The target is a DJ-1/PfpI family protein from Bacillus.

Target sequence: MKFQVVLFDRFDLMDALAPYDVFHVASALSPEEVIVELVTVEGKRLVKSGVNGVRIEATGILDPTAEGVILIPGSAGDSYDDGPNSVVNRLKKASETELKTVLHQAAHNPNITLNTVCVGANLLGMIGLLNGRYASTHFMWMGALPKMGATPVHARIVDDGYLVSNSS

Starting binder sequence: GKKKMKTFREPYVEAMEYFSDAMEALKRARDDDDDDDAAEKVAEAREKMEEALAEAIRQLRESQ

Predicted starting complex, target first:
Amino acid sequence: MKFQVVLFDRFDLMDALAPYDVFHVASALSPEEVIVELVTVEGKRLVKSGVNGVRIEATGILDPTAEGVILIPGSAGDSYDDGPNSVVNRLKKASETELKTVLHQAAHNPNITLNTVCVGANLLGMIGLLNGRYASTHFMWMGALPKMGATPVHARIVDDGYLVSNSS
Amino acid sequence: GKKKMKTFREPYVEAMEYFSDAMEALKRARDDDDDDDAAEKVAEAREKMEEALAEAIRQLRESQ
Repeated sequence: MKFQVVLFDRFDLMDALAPYDVFHVASALSPEEVIVELVTVEGKRLVKSGVNGVRIEATGILDPTAEGVILIPGSAGDSYDDGPNSVVNRLKKASETELKTVLHQAAHNPNITLNTVCVGANLLGMIGLLNGRYASTHFMWMGALPKMGATPVHARIVDDGYLVSNSS
Repeated sequence: GKKKMKTFREPYVEAMEYFSDAMEALKRARDDDDDDDAAEKVAEAREKMEEALAEAIRQLRESQ
């Protein structure tokens, strides 16, 4: 079983590293072998976060065939405009990578759960993975979900089909 | 397939509920420096989250 925490340029540091830490601790408590990895669609590289440019090393490539969980963080940036350093623009840049192709493949794998944190749900919406879904996202971005074909649910966690979406 | 993922999904979602609790406690501690029980709330939520996730892993493996 594999827990894959996805990194992309300007990702939200807390959205990714908080669940990574918990997945790692839980894997150490399990008698079964569980792999927890920071991954990109490009493979091993330093990834510049959206938080002061702090760089985090991803050690592997995102595998849409590995049974388990793929966790998708949001971006970090300016929340009040759509300039080059905005949350929205940084999500859009992530949506224009191989993430679109690979996450569509993962969504059709019945042995994989996609789990979004914060505005990670809006990233899935940008790549066309929220059509007909119930979902939650960060409160500032809930209004965008209907335009992406989703029904917004005002809850901390929404479990619907291949998707688990966390508002925070 | 579906039955195996249902067995994993319920305790996994429970773990994510506790994760949300921990994140909320951290945000409150940042915004209110007089919240003396914030560290205890975060520690308790984290412990429950780790246990629920470990249970989810066990249930998935047992269903294989």

All structures and binding effects described here come from computer modelling, and none has been measured.

What does E17L+E24A, in the first helix of the starting binder, do?

Result: The prediction is about the same. The starting design has no reliable placement on the target, so there are no earlier contacts to compare. In the variant, binder L17 rests against target R156 and I157, while A24 finds no consistent partner. The starting design remains the current lead.

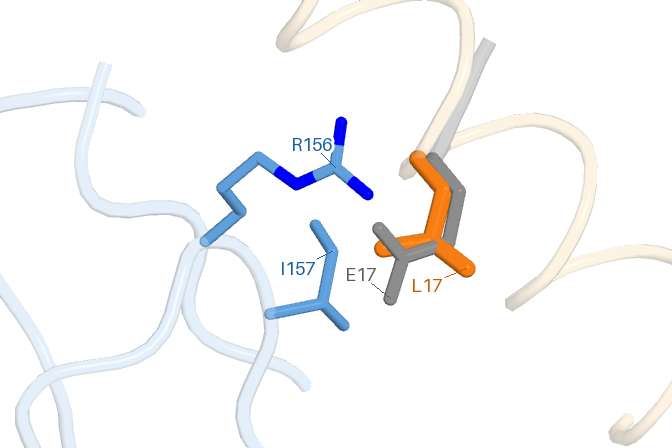
E17L is shown near target R156 and I157, with the old side chain in gray, the new one in orange and target residues in blue. Here and below, any dashes link polar atoms that lie close in one sampled model; only those that persist from model to model count as bonds in the text.

How does R58S, in the binder's second helix, compare?

Result: The modelled interaction hardly changes. The binder's placement is uncertain with either the long, charged arginine or the small serine, so contacts offer no explanation. The substitution is not kept.

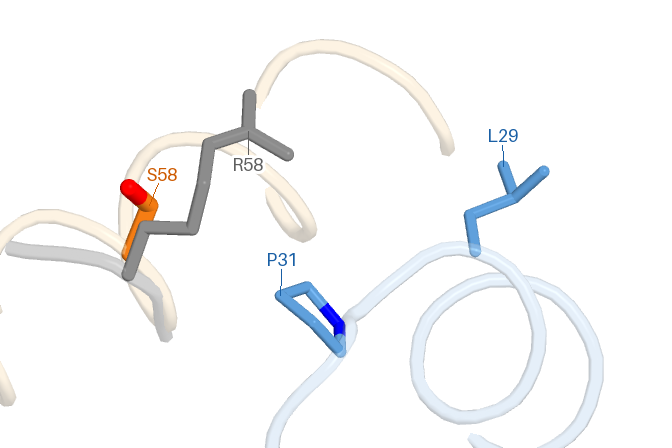
R58S is shown with target L29 and P31.

What happens with R9W in the first helix?

Result: This variant comes out behind in the prediction and is dropped. A flexible positive side chain gives way to a bulky aromatic one, but neither design settles convincingly on the target, leaving the cause unclear.

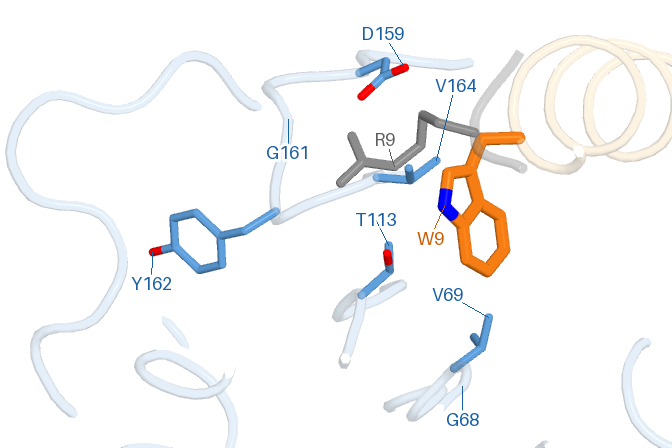
R9W is shown with target residues including T113, D159 and V164.

How does the binder respond to G1S+S20A?

Result: The modelled interaction gets stronger, and the binder now has a defined placement. Its S1, at the chain's tip, forms a hydrogen bond involving backbone with target N111, and its A20, in the first helix, lies against target R156. Alanine favors helices and may suit that close approach, though neither substitution can be credited separately. This variant becomes the current lead.

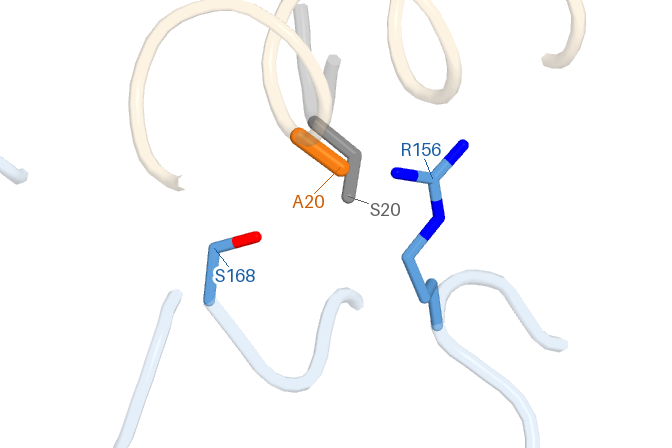
S20A is shown beside target R156 and S168.

What is the effect of E50I in the second helix?

Result: E50I comes out ahead in the prediction and is carried forward. Binder E50 touched target V25, and isoleucine reaches both V22 and V25. A compact, branched hydrocarbon probably suits these valines on a target helix better than a charged group, which is costly to shield from water.

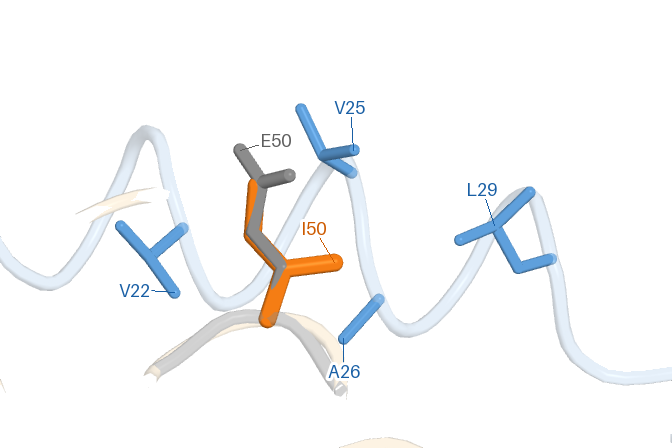
E50I is shown with target V22, V25, A26 and L29.

Where does E17R leave the design?

Result: The modelled interaction gets weaker, so the current lead stays. Binder E17 formed a salt bridge with target R156 and leaned on I157, whereas arginine only grazes I157. Binder M16 also loses target I157, and binder I57 loses target M1. Replacing an attractive charge pair with like charges is the likely cause. The earlier leucine here was tolerated, but it is uncharged and came before the binder had a settled position.

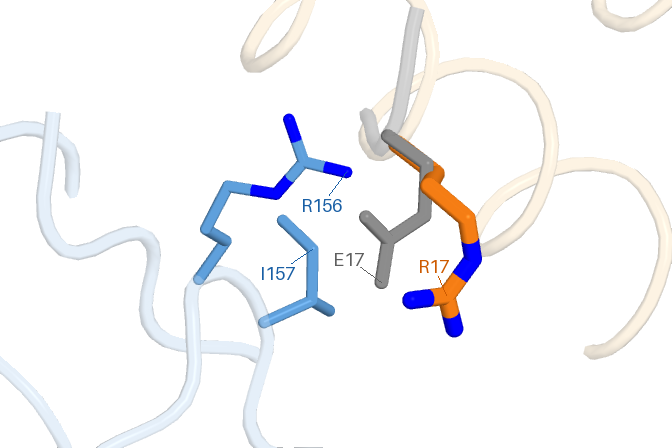
E17R is shown next to target R156 and I157.

How does F19M, in the first helix, fare?

Result: It falls far behind in the prediction and is discarded. The ring of binder F19 sat among target A18, P19, V117, N166 and S168, and methionine retains only P19. Binder I57 also parts from target M1. Both side chains are hydrophobic, so the site appears to need the breadth and rigidity of the ring.

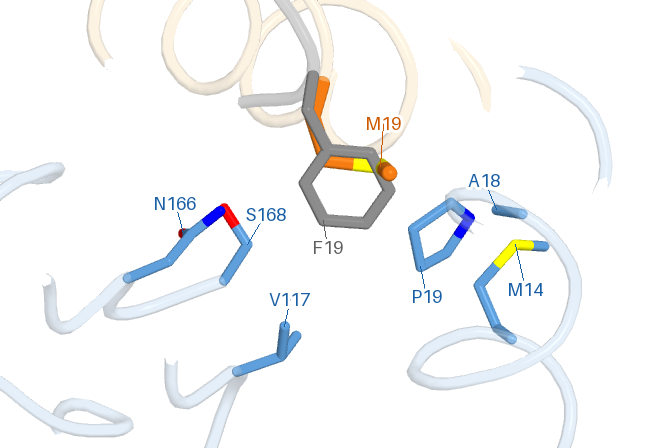
F19M is shown among target M14, A18, P19, V117, N166 and S168.

What comes of K2Q, at the start of the first helix?

Result: The prediction stays essentially level. Neither lysine nor glutamine at this binder position holds a lasting contact with the target, which may be why removing the charge matters so little. The current lead keeps K2.

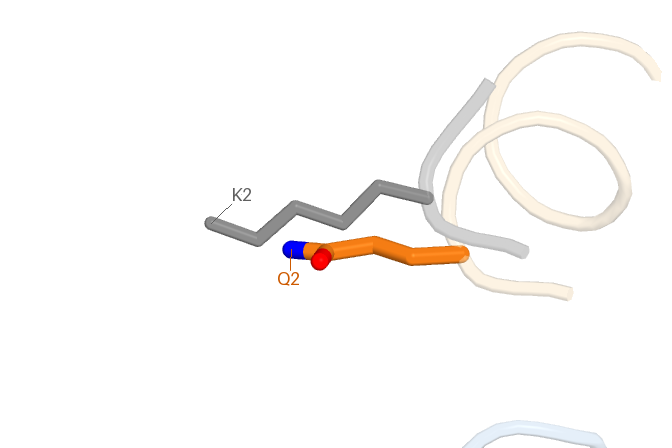
K2Q is shown, with no target residue near enough to draw.

What does I50F do in the second helix?

Result: The modelled interaction gets much weaker. Binder I50 fitted against target V22 and V25, but with phenylalanine the binder no longer has a dependable placement. The larger ring may not fit against the target helix, suggesting that shape matters here as well as hydrophobicity. Isoleucine stays.

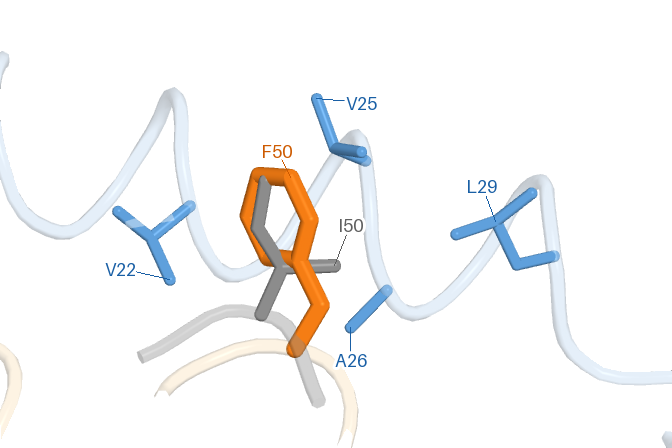
I50F is shown with target V22, V25, A26 and L29.

How does A54V, one helical turn further along, compare?

Result: The variant moves ahead in the prediction and becomes the current lead. Binder A54 only brushed target A26, while valine sits firmly against it, plausibly filling a small gap. Binder I57 gains contact with target S30 and binder L60 with target E67, although the salt bridge from binder R61 to target E32 is lost.

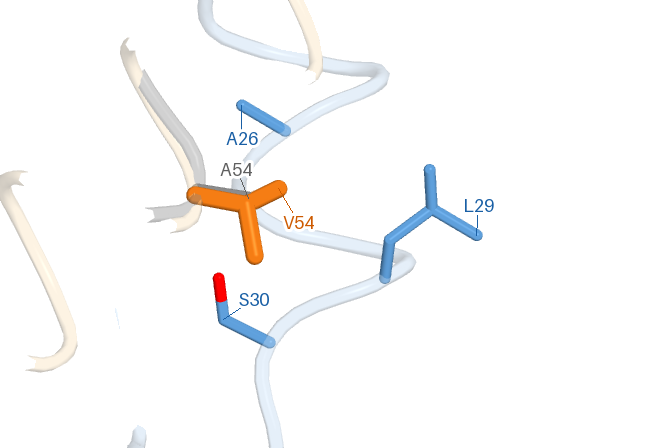
A54V is shown near target A26, L29 and S30.

What follows from K4A+R9H, both in the first helix?

Result: Predicted binding is about unchanged, and neither substitution is kept. Alanine gives up the salt bridge between binder K4 and target E67. Binder R9 had a salt bridge to target D159, touched T113 and V164, and hydrogen-bonded to the backbone of G161 and L163. Histidine hydrogen-bonds to T113, D159 and the G161 backbone, preserving much of that polar network. Elsewhere, binder R61 regains target E32 while binder L60 leaves target E67, so gains and losses may cancel.

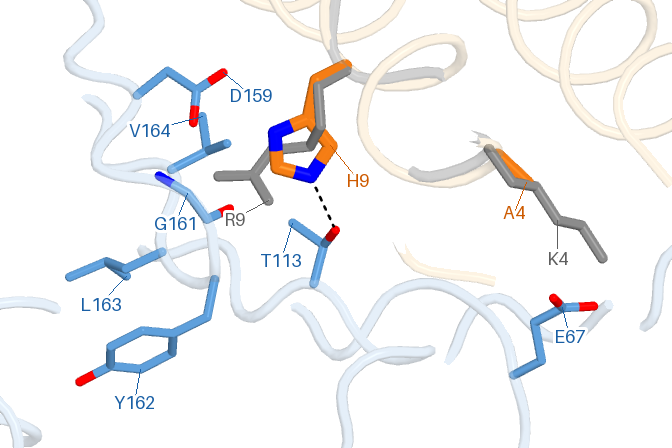
K4A+R9H is shown with target residues including E67, T113, D159 and G161.

What is the outcome of R9L+L26A in the same helix?

Result: The modelled interaction weakens, and the pair is dropped. Binder L9 still touches target T113 but cannot make arginine's salt bridge or side-chain hydrogen bonds. Shortening binder L26 removes a faint contact with target M14, and binder V13 loses target I157. The missing polar network seems the likelier cause, though the substitutions are not tested apart.

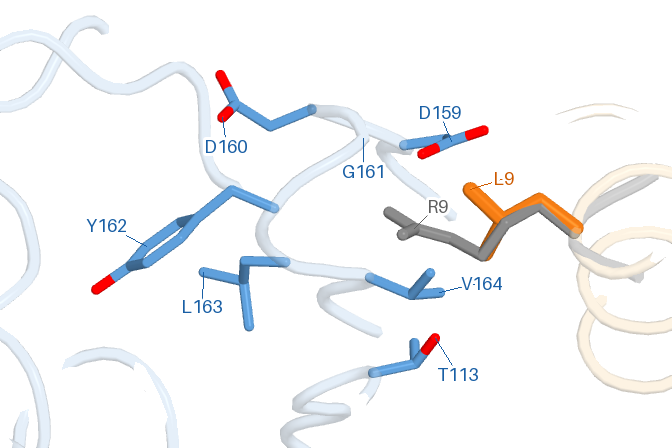
R9L is shown with target residues including T113, D159, G161 and L163.

How does the design fare with F8S+D21N, also in the first helix?

Result: It comes out far behind in the prediction and is not kept. Binder F8 covered target M1 and V69, and serine holds no stable contact. Binder D21's salt bridge with target R156 becomes a hydrogen bond from neutral asparagine. Other links disappear too, including binder K4 to target E67 and binder V13 to target V164. Losing either the hydrophobic anchor or the charge pair could contribute.

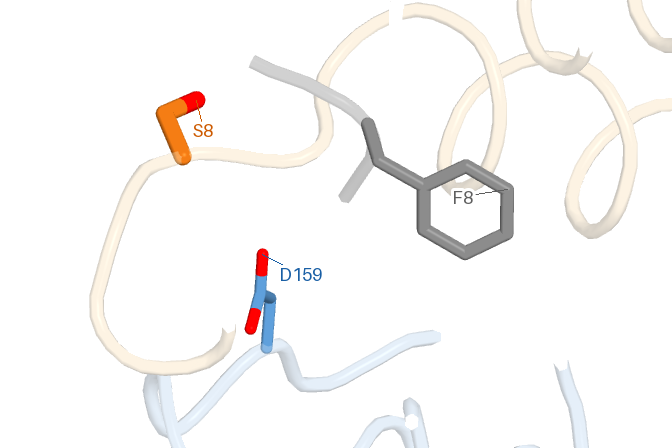
F8S is shown near target D159, with the old binder laid onto the new pose.

What happens when M16I+R46K alters both helices?

Result: The prediction puts this variant behind the current lead, which stays. Binder I16 touches target I157 and N166, as methionine did. Binder K46 keeps arginine's salt bridge to target D21 and adds contact with V22. These contacts do not explain the decline. Nearby, binder V13 loses target I157 and binder E17 loses a backbone hydrogen bond with target R156, perhaps reflecting a small shift of the first helix.

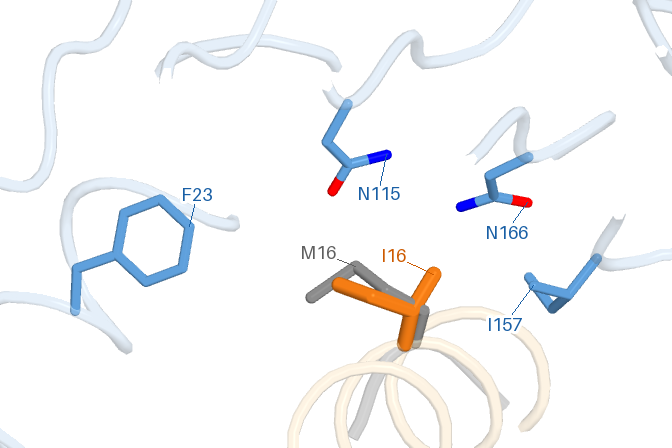
M16I is shown with target F23, N115, I157 and N166.

What does M49Y+R58N bring to the second helix?

Result: The modelled interaction gets weaker, so both are set aside. Binder Y49 meets target V22 just as methionine did, and N58 skims target P31 where arginine had no regular partner. The first helix gains some contacts, such as binder F19 with target N166, but its K4, Y12 and V13 lose target E67, F23 and I157, respectively. The bulkier tyrosine may shift the binder, though the contacts single out neither substitution.

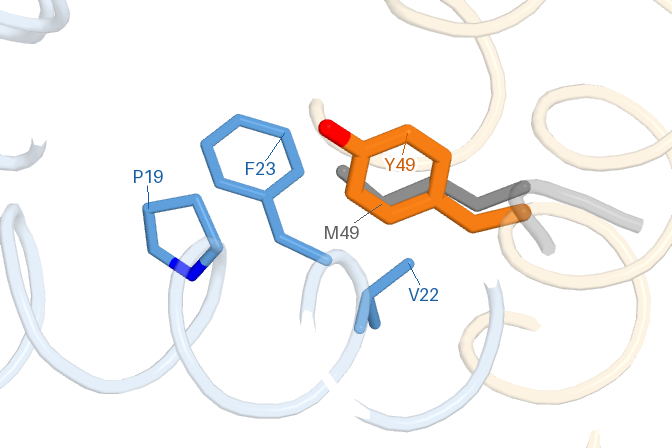
M49Y is shown beside target P19, V22 and F23.

What is the effect of K2Q+L53V?

Result: The modelled interaction strengthens, and both substitutions enter the current lead. Binder position 2 still makes no lasting contact. In the second helix, binder L53 touched target V22, F23 and A26, while valine touches F3, F23 and A26. Binder I50 gains target A26, V54 gains target L29, and R61 recovers its salt bridge with target E32. Since K2Q alone made little difference in an earlier design, L53V is the probable driver, its shorter side chain perhaps letting the helix settle closer.

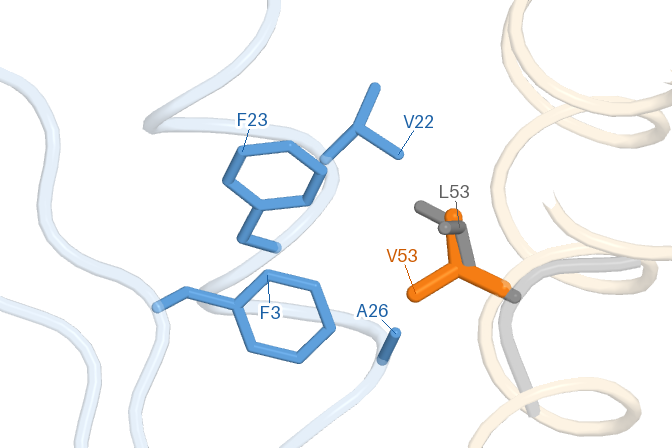
L53V is shown with target F3, V22, F23 and A26.

How does E17R+F19M compare with this current lead?

Result: The pair comes out behind in the prediction and is dropped. Binder R17 touches target I157 but lacks glutamate's salt bridge to R156. Binder M19 holds target P19 and V117 but loses the ring's contacts with N166 and S168. A new contact between binder M49 and target P19 apparently does not compensate. The direction matches that of each substitution alone.

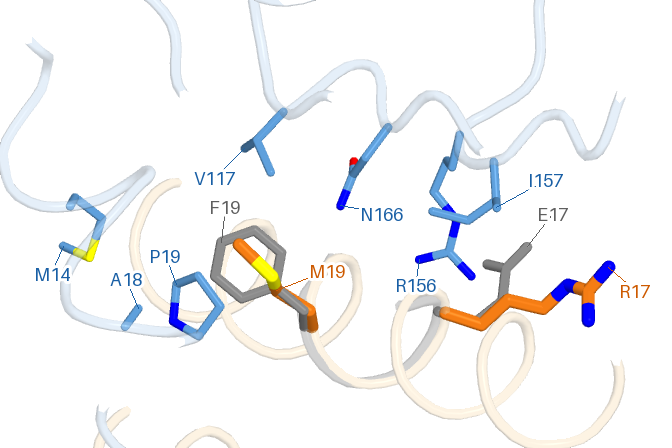
E17R+F19M is shown with target residues including P19, V117, R156 and I157.

What does R9H+A25G do in the first helix?

Result: The modelled interaction is weaker, and the current lead stands. Binder H9 trades arginine's salt bridge with target D159 for hydrogen bonds to D159 and T113, keeping the bond to the G161 backbone. Binder position 25 has no consistent partner before or after. Binder M5, F8 and L60 lose target N111, F3 and E67, respectively, while binder M49 gains target P19. Histidine was tolerated alongside K4A, so glycine loosening the helix is a plausible but unproven cause.

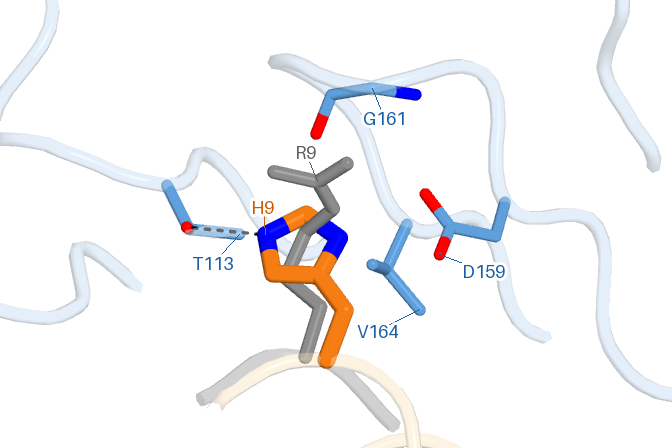
R9H is shown with target T113, D159, G161 and V164.

The best design overall carries G1S+K2Q+S20A+E50I+L53V+A54V. It comes out far ahead of the starting binder in the prediction and has a confidently modelled interface.

Final binder sequence: SQKKMKTFREPYVEAMEYFADAMEALKRARDDDDDDDAAEKVAEAREKMIEAVVEAIRQLRESQ

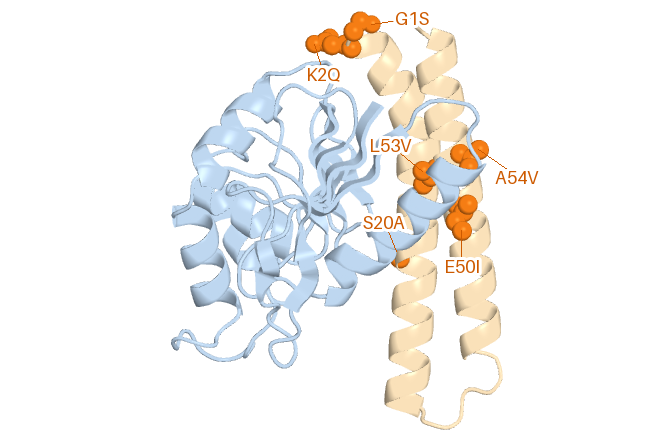
The final complex is shown with the target in pale blue, the binder in pale orange and side chains that differ from the start as orange spheres.

Against this target, the predictions favor compact, branched hydrophobic side chains on the binder's second helix: I50, V53 and V54, facing target V22, F23, V25, A26 and L29. Binder I57 extends this patch toward target M1, F3 and V34. On the first helix, they favor an aromatic ring at position 19, beside target P19 and V117, and probably at position 8, against target M1 and V69. Binder Y12, V13 and M16 fill in between.

Around this core, the modelled interface relies on matched charges. Acidic binder E17, D21 and E24 surround target R156, with small A20 alongside, and E17 has the most direct support. Binder R9 pairs with target D159, where a hydrogen-bond donor appears preferable, and binder K4, R46 and R61 meet target E67, D21 and E32.

The predictions disfavor a positive charge at binder position 17, methionine at 19, glutamate or a bulky ring at 50, and hydrophobic replacements at 9. With less certainty, they also argue against shrinking F8, neutralizing D21 or placing glycine within the binder's first helix.